Designing a minibinder for an antitoxin Xre/MbcA/ParS-like toxin-binding domain-containing protein

The target, from Pseudomonadota: MNQPLFNTVSDDYIGFHKEGVKKVVNFLNFHNNEVSKATGQTVKSIRYDERMPRELKERLEEIGNLINLTANYFQGDLEKTTLWFNTRNPLLGDMSPKEMIAFGRYEKLRKFILNAISGIKP

The starting binder: MSKKERDEKKREEALKLLEEMMEILSKDPKFEQLYRAVAISYNAIKSAKDVKSTVRNAIKKLFMDAAIYSDLPEEIKERLKKLLKLVQ

Here is the predicted structure of the unmutated complex.
């Protein structure tokens, strides 16, 4: 099947664009300390209402977009996507993608996923 | 050893490991999707012009595809580790 271009914005499989970035936190099953490390926000500043810090929202949106891209790779299968994010991977230093995000290693995870999906050579 | 010789040895070892994995995975239908992913990687590496990059990319995709199985046979895990060494 020929695809004209790699899609950098995929369908919203986890629904965060319509229902808010808490969907990202729920998908990852993060506690506040994990959200804090993943986003660089203090635990006290974490909230999901209209007073949500802009940087918290933006970082969760980035993570949500990466989850949606991964779900697109698995043809919209959220069960496979969830399992993948929770499974330790030797190419990620034996961390799961969820752990990579929780420890602030989002950029390394993003590069891994983009390379694996697109076949981009290092 | 020349670069061409190193690449051809890498191709040969990757193909042997992938072929063994296909035999192991074919024994249990629950691995049919992973079997097909391994077969695709095998064919890509067999016909590759750029062996080094093709092997590296194939292994990245296989580790992504394999990560959704919590009950992979130990023989498969061993061969994935050997494949990983080929690209390090």
């Amino acid at each position: 099947m020929n695809q004209p271009l790699f899609n950098t914005v995929s369908d919203d499989y986890i629904g965060f664009h319509k229902e808010g970035v808490k969907k990202v936190v729920n998908f990852l099953n993060f506690h506040n300390n994990e959200v804090s490390k993943a986003t660089g926000q203090t635990v006290k500043s974490i909230r999901y209402d209209e007073r949500m810090p802009r940087e918290l929202k933006e970082r969760l949106e980035e993570i949500g977009n990466l989850i949606n891209l991964t779900a697109n790779y698995f043809q919209g299968d959220l069960e496979k996507t969830t399992l993948w994010f929770n499974t330790r991977n030797p190419l990620l230093g034996d961390m799961s993608p969820k752990e990579m995000i929780a420890f602030g290693r989002y950029e390394k995870l993003r590069k891994f996923i983009l390379n694996a999906i697109s076949g981009i050579k290092p | 050893m020349s670069k061409k010789e190193r690449d051809e040895k890498k191709r040969e070892e990757a193909l042997k490991l992938l072929e063994e994995m296909m035999e192991i995975l074919s024994k249990d239908p629950k691995f049919e999707q992973l079997y097909r992913a391994v077969a695709i990687s095998y064919n890509a590496i067999k016909s590759a012009k750029d062996v080094k990059s093709t092997v590296r990319n194939a292994i990245k995709k296989l580790f992504m595809d394999a990560a959704i199985y919590s009950d992979l046979p130990e023989e498969i895990k061993e061969r994935l580790k050997k494949l990983l060494k080929l690209v390090q």

The effect of each sequence change is inferred from modelling, so structures and outcomes alike are computed rather than measured.

How does a mutant with Q33R and M64S compare with the starting binder?

Prediction: It ranks far worse, so the start remains the incumbent. Binder Gln33 hydrogen-bonds to target Lys80, and binder Met64 packs against the target's aromatic Tyr73, Phe74 and Trp84. The mutant has no reliable pose. Serine may leave that cluster uncovered, and arginine may repel the lysine, but the two effects cannot be separated.

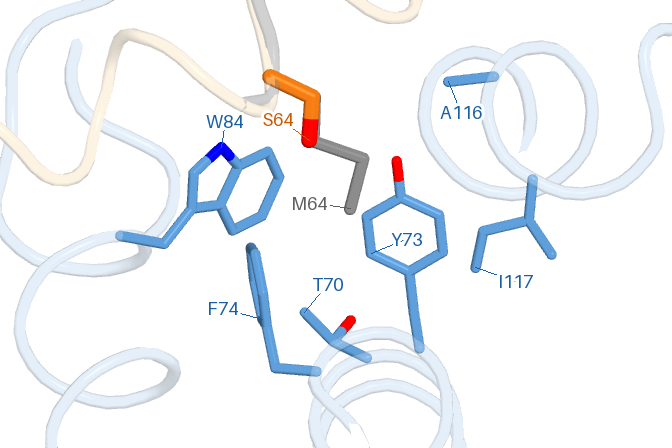
M64S laid onto the earlier pose near Tyr73, Phe74 and Trp84, with the old side chain gray, the new one orange and target residues blue. Dashes in these pictures mark polar contacts in a single prediction; the text counts only contacts that most of the models share.

What does N57L do in the binder's third helix?

Prediction: Expected affinity is about the same, and the incumbent stays. Asn57 hydrogen-bonds to the backbone of target Gly119, whereas leucine packs against target Ile120, and binder Met64 picks up target Ile117. The added nonpolar contact may offset the lost bond.

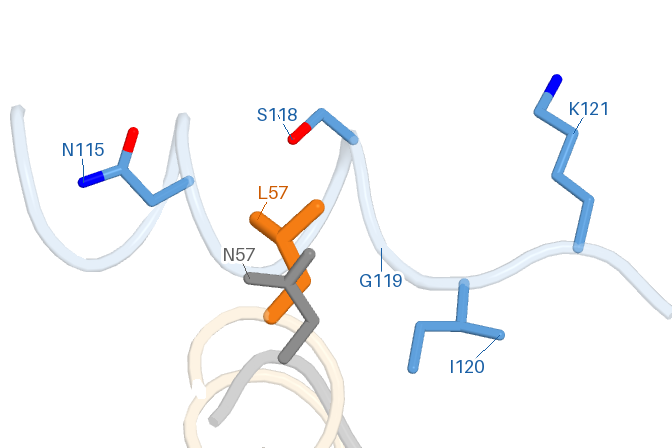
N57L beside target Gly119, Ile120 and Lys121.

What happens when I40E is paired with M64F?

Prediction: This mutant ranks better and becomes the incumbent. Binder position 40 has no lasting target contact with either side chain. Phe64 keeps methionine's aromatic partners and its backbone hydrogen bond to target Trp84, and also reaches target Ile113, Ala116 and Ile117. Binder Ala67 gains contact with Trp84, while binder Asn57 stops packing on target Gly119. The ring plausibly fills the hydrophobic pocket more fully, though neither mutation is tested alone.

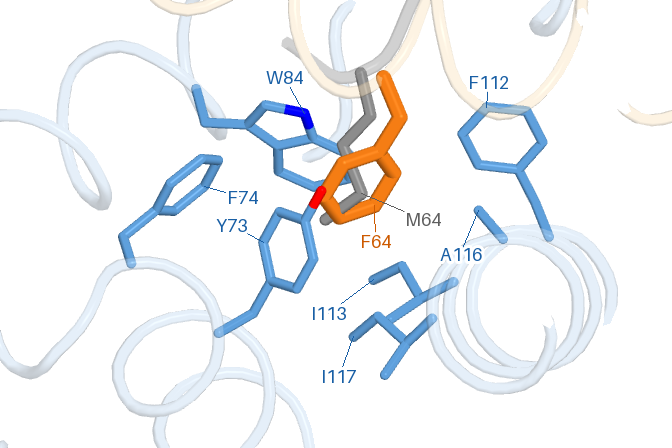
M64F among target Tyr73, Phe74, Trp84, Ile113, Ala116 and Ile117.

How do I59T and I68L, both in the third helix, fare together?

Prediction: They are expected to reduce affinity sharply and are dropped. Binder Ile59 only grazes target Leu91, while binder Ile68 rests against target Phe74, Lys80 and Trp84. The mutant cannot be placed with confidence. Leucine's different branching might fit poorly, or threonine might weaken the binder's own packing.

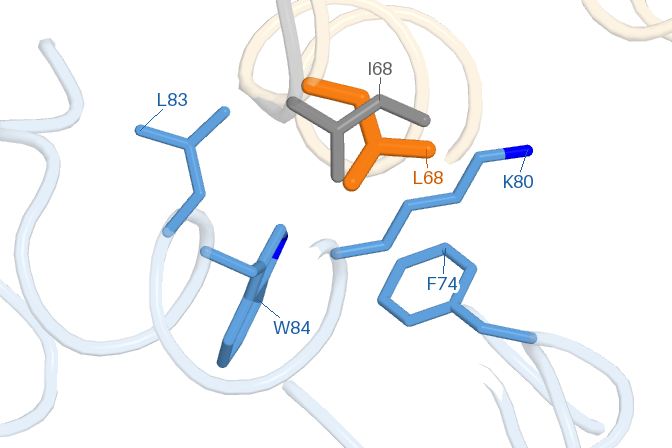
I68L next to target Phe74, Lys80 and Trp84.

What is the effect of F63T?

Prediction: The mutant ranks far below the incumbent. Binder Phe63 lies against Pro90 and Leu91 in a target loop, and with threonine no dependable pose emerges. A small, polar side chain probably cannot cover this nonpolar patch.

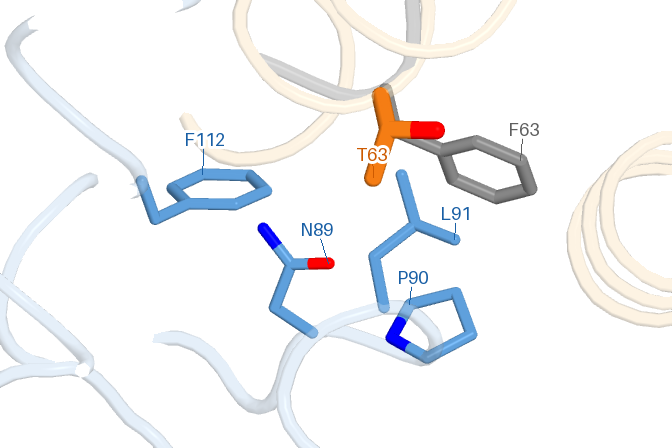
F63T by target Pro90 and Leu91.

Where does the combination of A67L and L84F rank?

Prediction: It ranks worse and is set aside. Binder Ala67 sits against target Trp84 and Thr87, with a backbone hydrogen bond to the latter, and binder Leu84, in the fourth helix, touches target Leu91. The mutant's pose is uncertain. Both side chains grow, so crowding at either site is plausible.

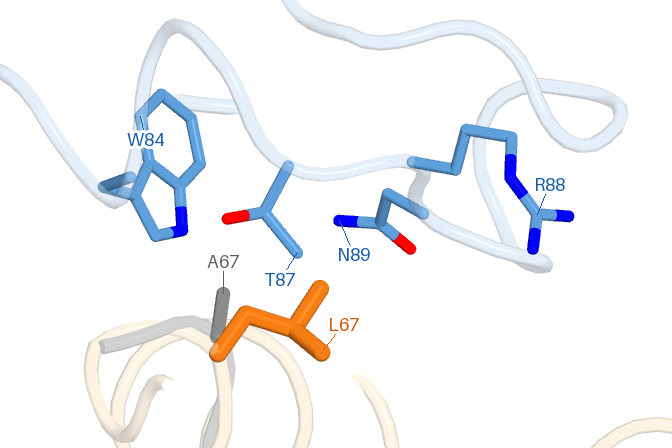
A67L near target Trp84 and Thr87.

Does S53K alter the ranking?

Prediction: The ranking is essentially unchanged, and Ser53 is kept. Neither serine nor lysine at this third-helix position holds a contact with the target, so the new charge presumably meets only solvent.

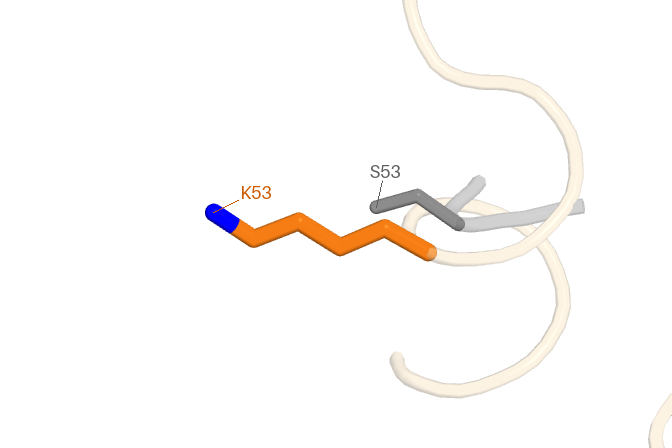
S53K, with no target residue close enough to be drawn.

What follows from F64L?

Prediction: Leucine is expected to reduce affinity, so Phe64 stays. The binder's ring touches both the target's aromatic cluster and its Ile113, Ala116 and Ile117, while the leucine mutant lacks a convincing pose. Hydrophobicity alone seems insufficient, as leucine has neither the reach nor the flat face of phenylalanine.

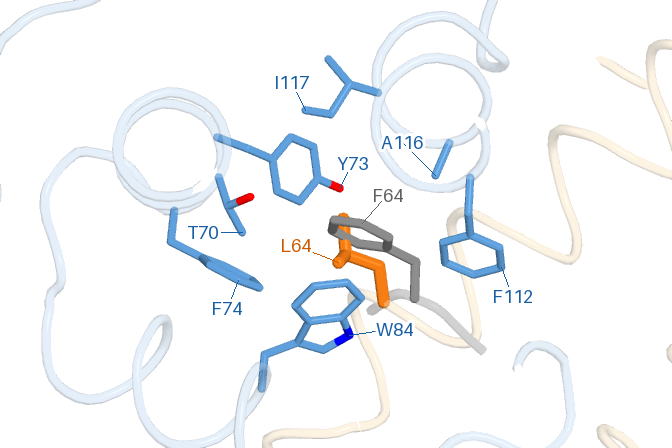
F64L among target Tyr73, Phe74, Trp84 and Ala116.

How does the neighbouring mutation D65S compare?

Prediction: It ranks worse than the incumbent. Binder Asp65 both hydrogen-bonds to target Tyr73 and packs against it, and the serine mutant has no trustworthy placement. A carboxylate is a good partner for the tyrosine hydroxyl, which the shorter, neutral serine may fail to reach.

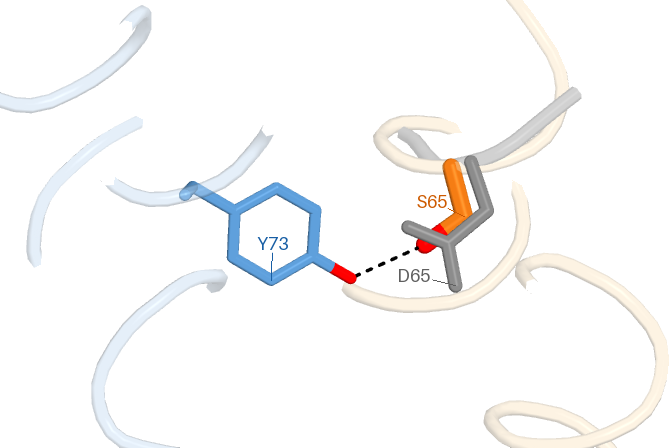
D65S beside target Tyr73.

What does S47A do in the second helix?

Prediction: It is expected to enhance affinity and joins the incumbent. Binder Ser47 has no steady target contact, alanine just brushes target Pro122, and binder Phe64 loses target Ile117. These contacts do not explain the gain, although alanine's preference for helices might steady the binder.

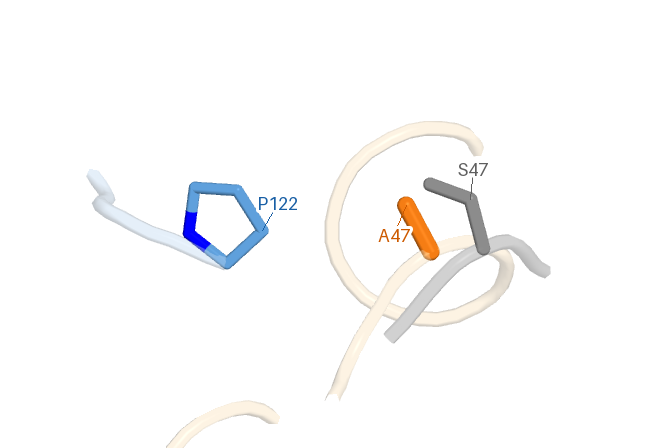
S47A near target Pro122.

How does K60I affect the design?

Prediction: It ranks about level with the incumbent and is not retained. Binder Lys60 packs on target Leu91, and isoleucine adds target Phe112 and Ala116. Binder Gln33 also regains its bond to target Lys80, and binder Phe64 its contact with target Ile117. More contacts need not mean a better rank, and lysine's hydrocarbon stem may already suffice.

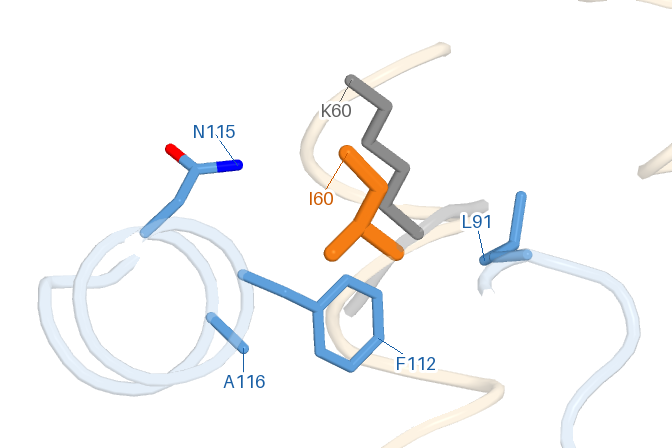
K60I against target Leu91, Phe112 and Ala116.

What if F64L is combined with A67E?

Prediction: A large reduction in affinity is expected, and the incumbent stands. Binder Phe64 occupies the hydrophobic pocket and binder Ala67 lies against target Trp84 and Thr87, but the mutant has no credible pose. F64L alone cost less, on an earlier incumbent, which suggests that glutamate adds a penalty by forcing bulk and charge into a close fit.

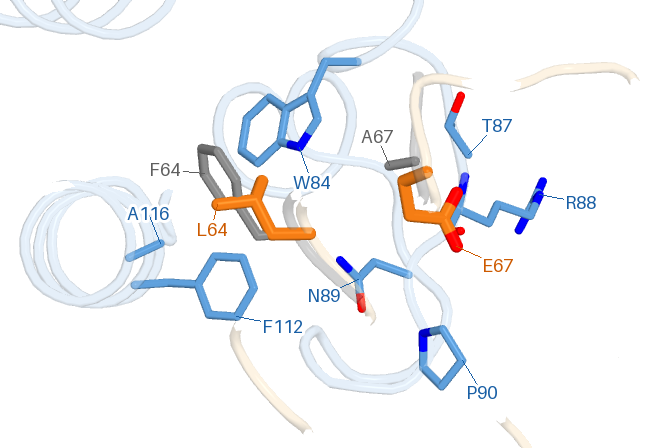
F64L and A67E laid onto the earlier pose near target Trp84, Thr87, Phe112 and Ala116.

How does Q33M fare in the second helix?

Prediction: This mutant ranks worse, so Gln33 remains. The glutamine only skims target Lys80 in this incumbent, and methionine packs on target Phe74 instead. Binder Phe64 regains target Ile117, but binder Ala58 and Lys61 lose target Ile120 and Gly119, respectively. The new contact may shift the binder away from the target's C-terminal tail.

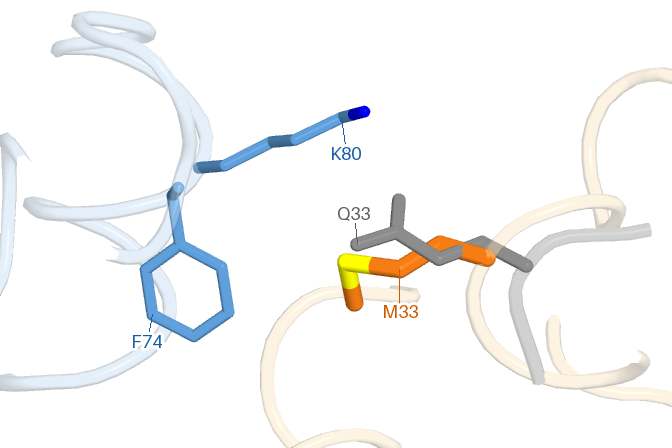
Q33M near target Phe74 and Lys80.

What comes of T54I in the third helix?

Prediction: Affinity is expected to be enhanced, making this the new incumbent. Binder Thr54 touches only target Pro122, whereas isoleucine spans Ile120, Lys121 and Pro122. Binder Glu40 and Ser53 now meet target Ile120 and Pro122, respectively, and binder Asn57 hydrogen-bonds to the backbone of target Lys121. The larger nonpolar side chain seems to give the tail a surface to settle on.

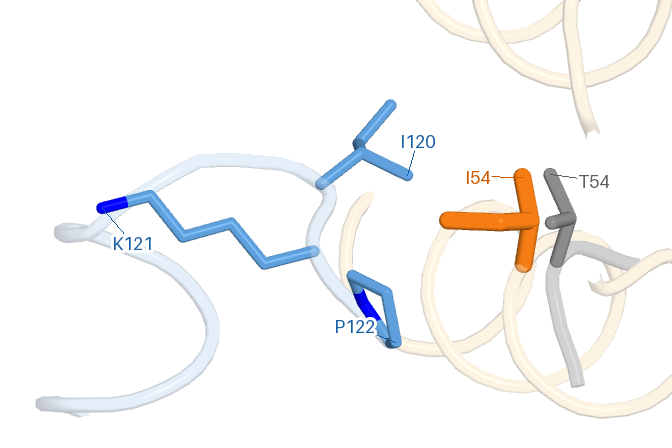
T54I alongside target Ile120, Lys121 and Pro122.

What difference does F63Y make?

Prediction: It ranks worse and is discarded. Tyrosine keeps phenylalanine's contacts with target Pro90 and Leu91, and binder Lys61 gains packing on target Tyr73. However, binder Glu40, Ser53 and Ile54 each lose a contact with the tail. The hydroxyl may suit the nonpolar patch poorly and nudge the binder out of position.

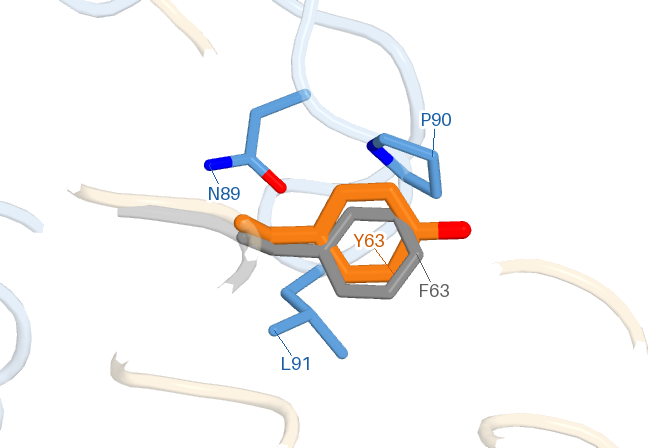
F63Y by target Pro90 and Leu91.

How does N57K compare with the incumbent?

Prediction: It is expected to reduce affinity, so Asn57 stays. Lysine gives up the hydrogen bond to the backbone of target Lys121 and only brushes that residue and Ile120. Binder Ser53 and Ile54 lose tail contacts too. Leucine, tolerated here earlier, offered packing in exchange for a bond, while lysine offers little and may repel Lys121.

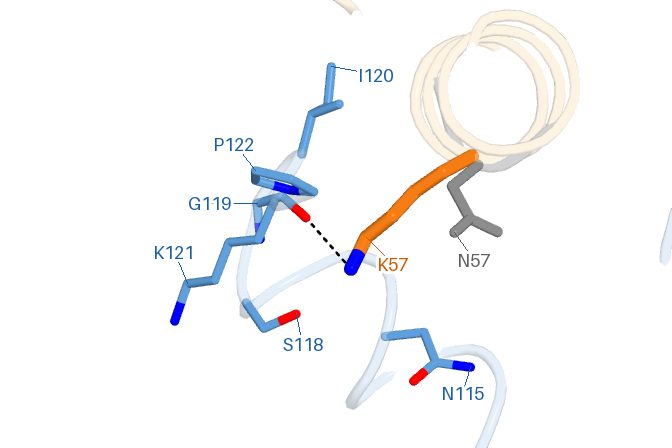
N57K near target Gly119, Ile120 and Lys121.

The best design overall carries I40E, S47A, T54I and M64F. It ranks far better than the start and has a confidently predicted interface.

Its sequence: MSKKERDEKKREEALKLLEEMMEILSKDPKFEQLYRAVAESYNAIKAAKDVKSIVRNAIKKLFFDAAIYSDLPEEIKERLKKLLKLVQ

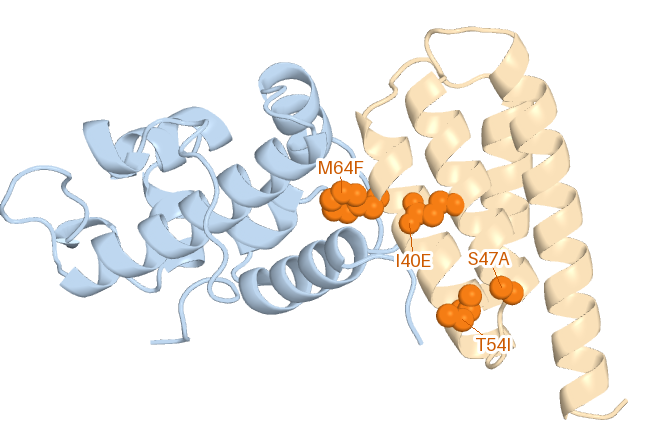
The whole final complex, with the target pale blue, the binder pale orange and side chains that differ from the start as orange spheres.

For this target, the predictions favor a binder whose third helix carries most of the interface. Binder position 64 suits phenylalanine, in the pocket formed by target Tyr73, Phe74, Trp84, Phe112, Ile113 and Ala116. Binder Phe63 covers target Pro90 and Leu91, and binder Asp65 and Lys61 hydrogen-bond to target Tyr73. Small Ala67 and branched Ile68 flank target Trp84 and seem worth keeping, though they were changed only alongside other mutations. The target's tail favors nonpolar Ile54 on the binder, with Asn57 bonding to its backbone. In the binder's second helix, Ala47 is preferred to serine, and Gln33 offers a polar partner for target Lys80.

The predictions disfavor leucine at binder position 64, threonine or tyrosine at 63, serine at 65, lysine at 57, methionine at 33 and probably bulk or charge at 67. Binder positions 53 and 60 tolerate the substitutions tried, with no expected gain.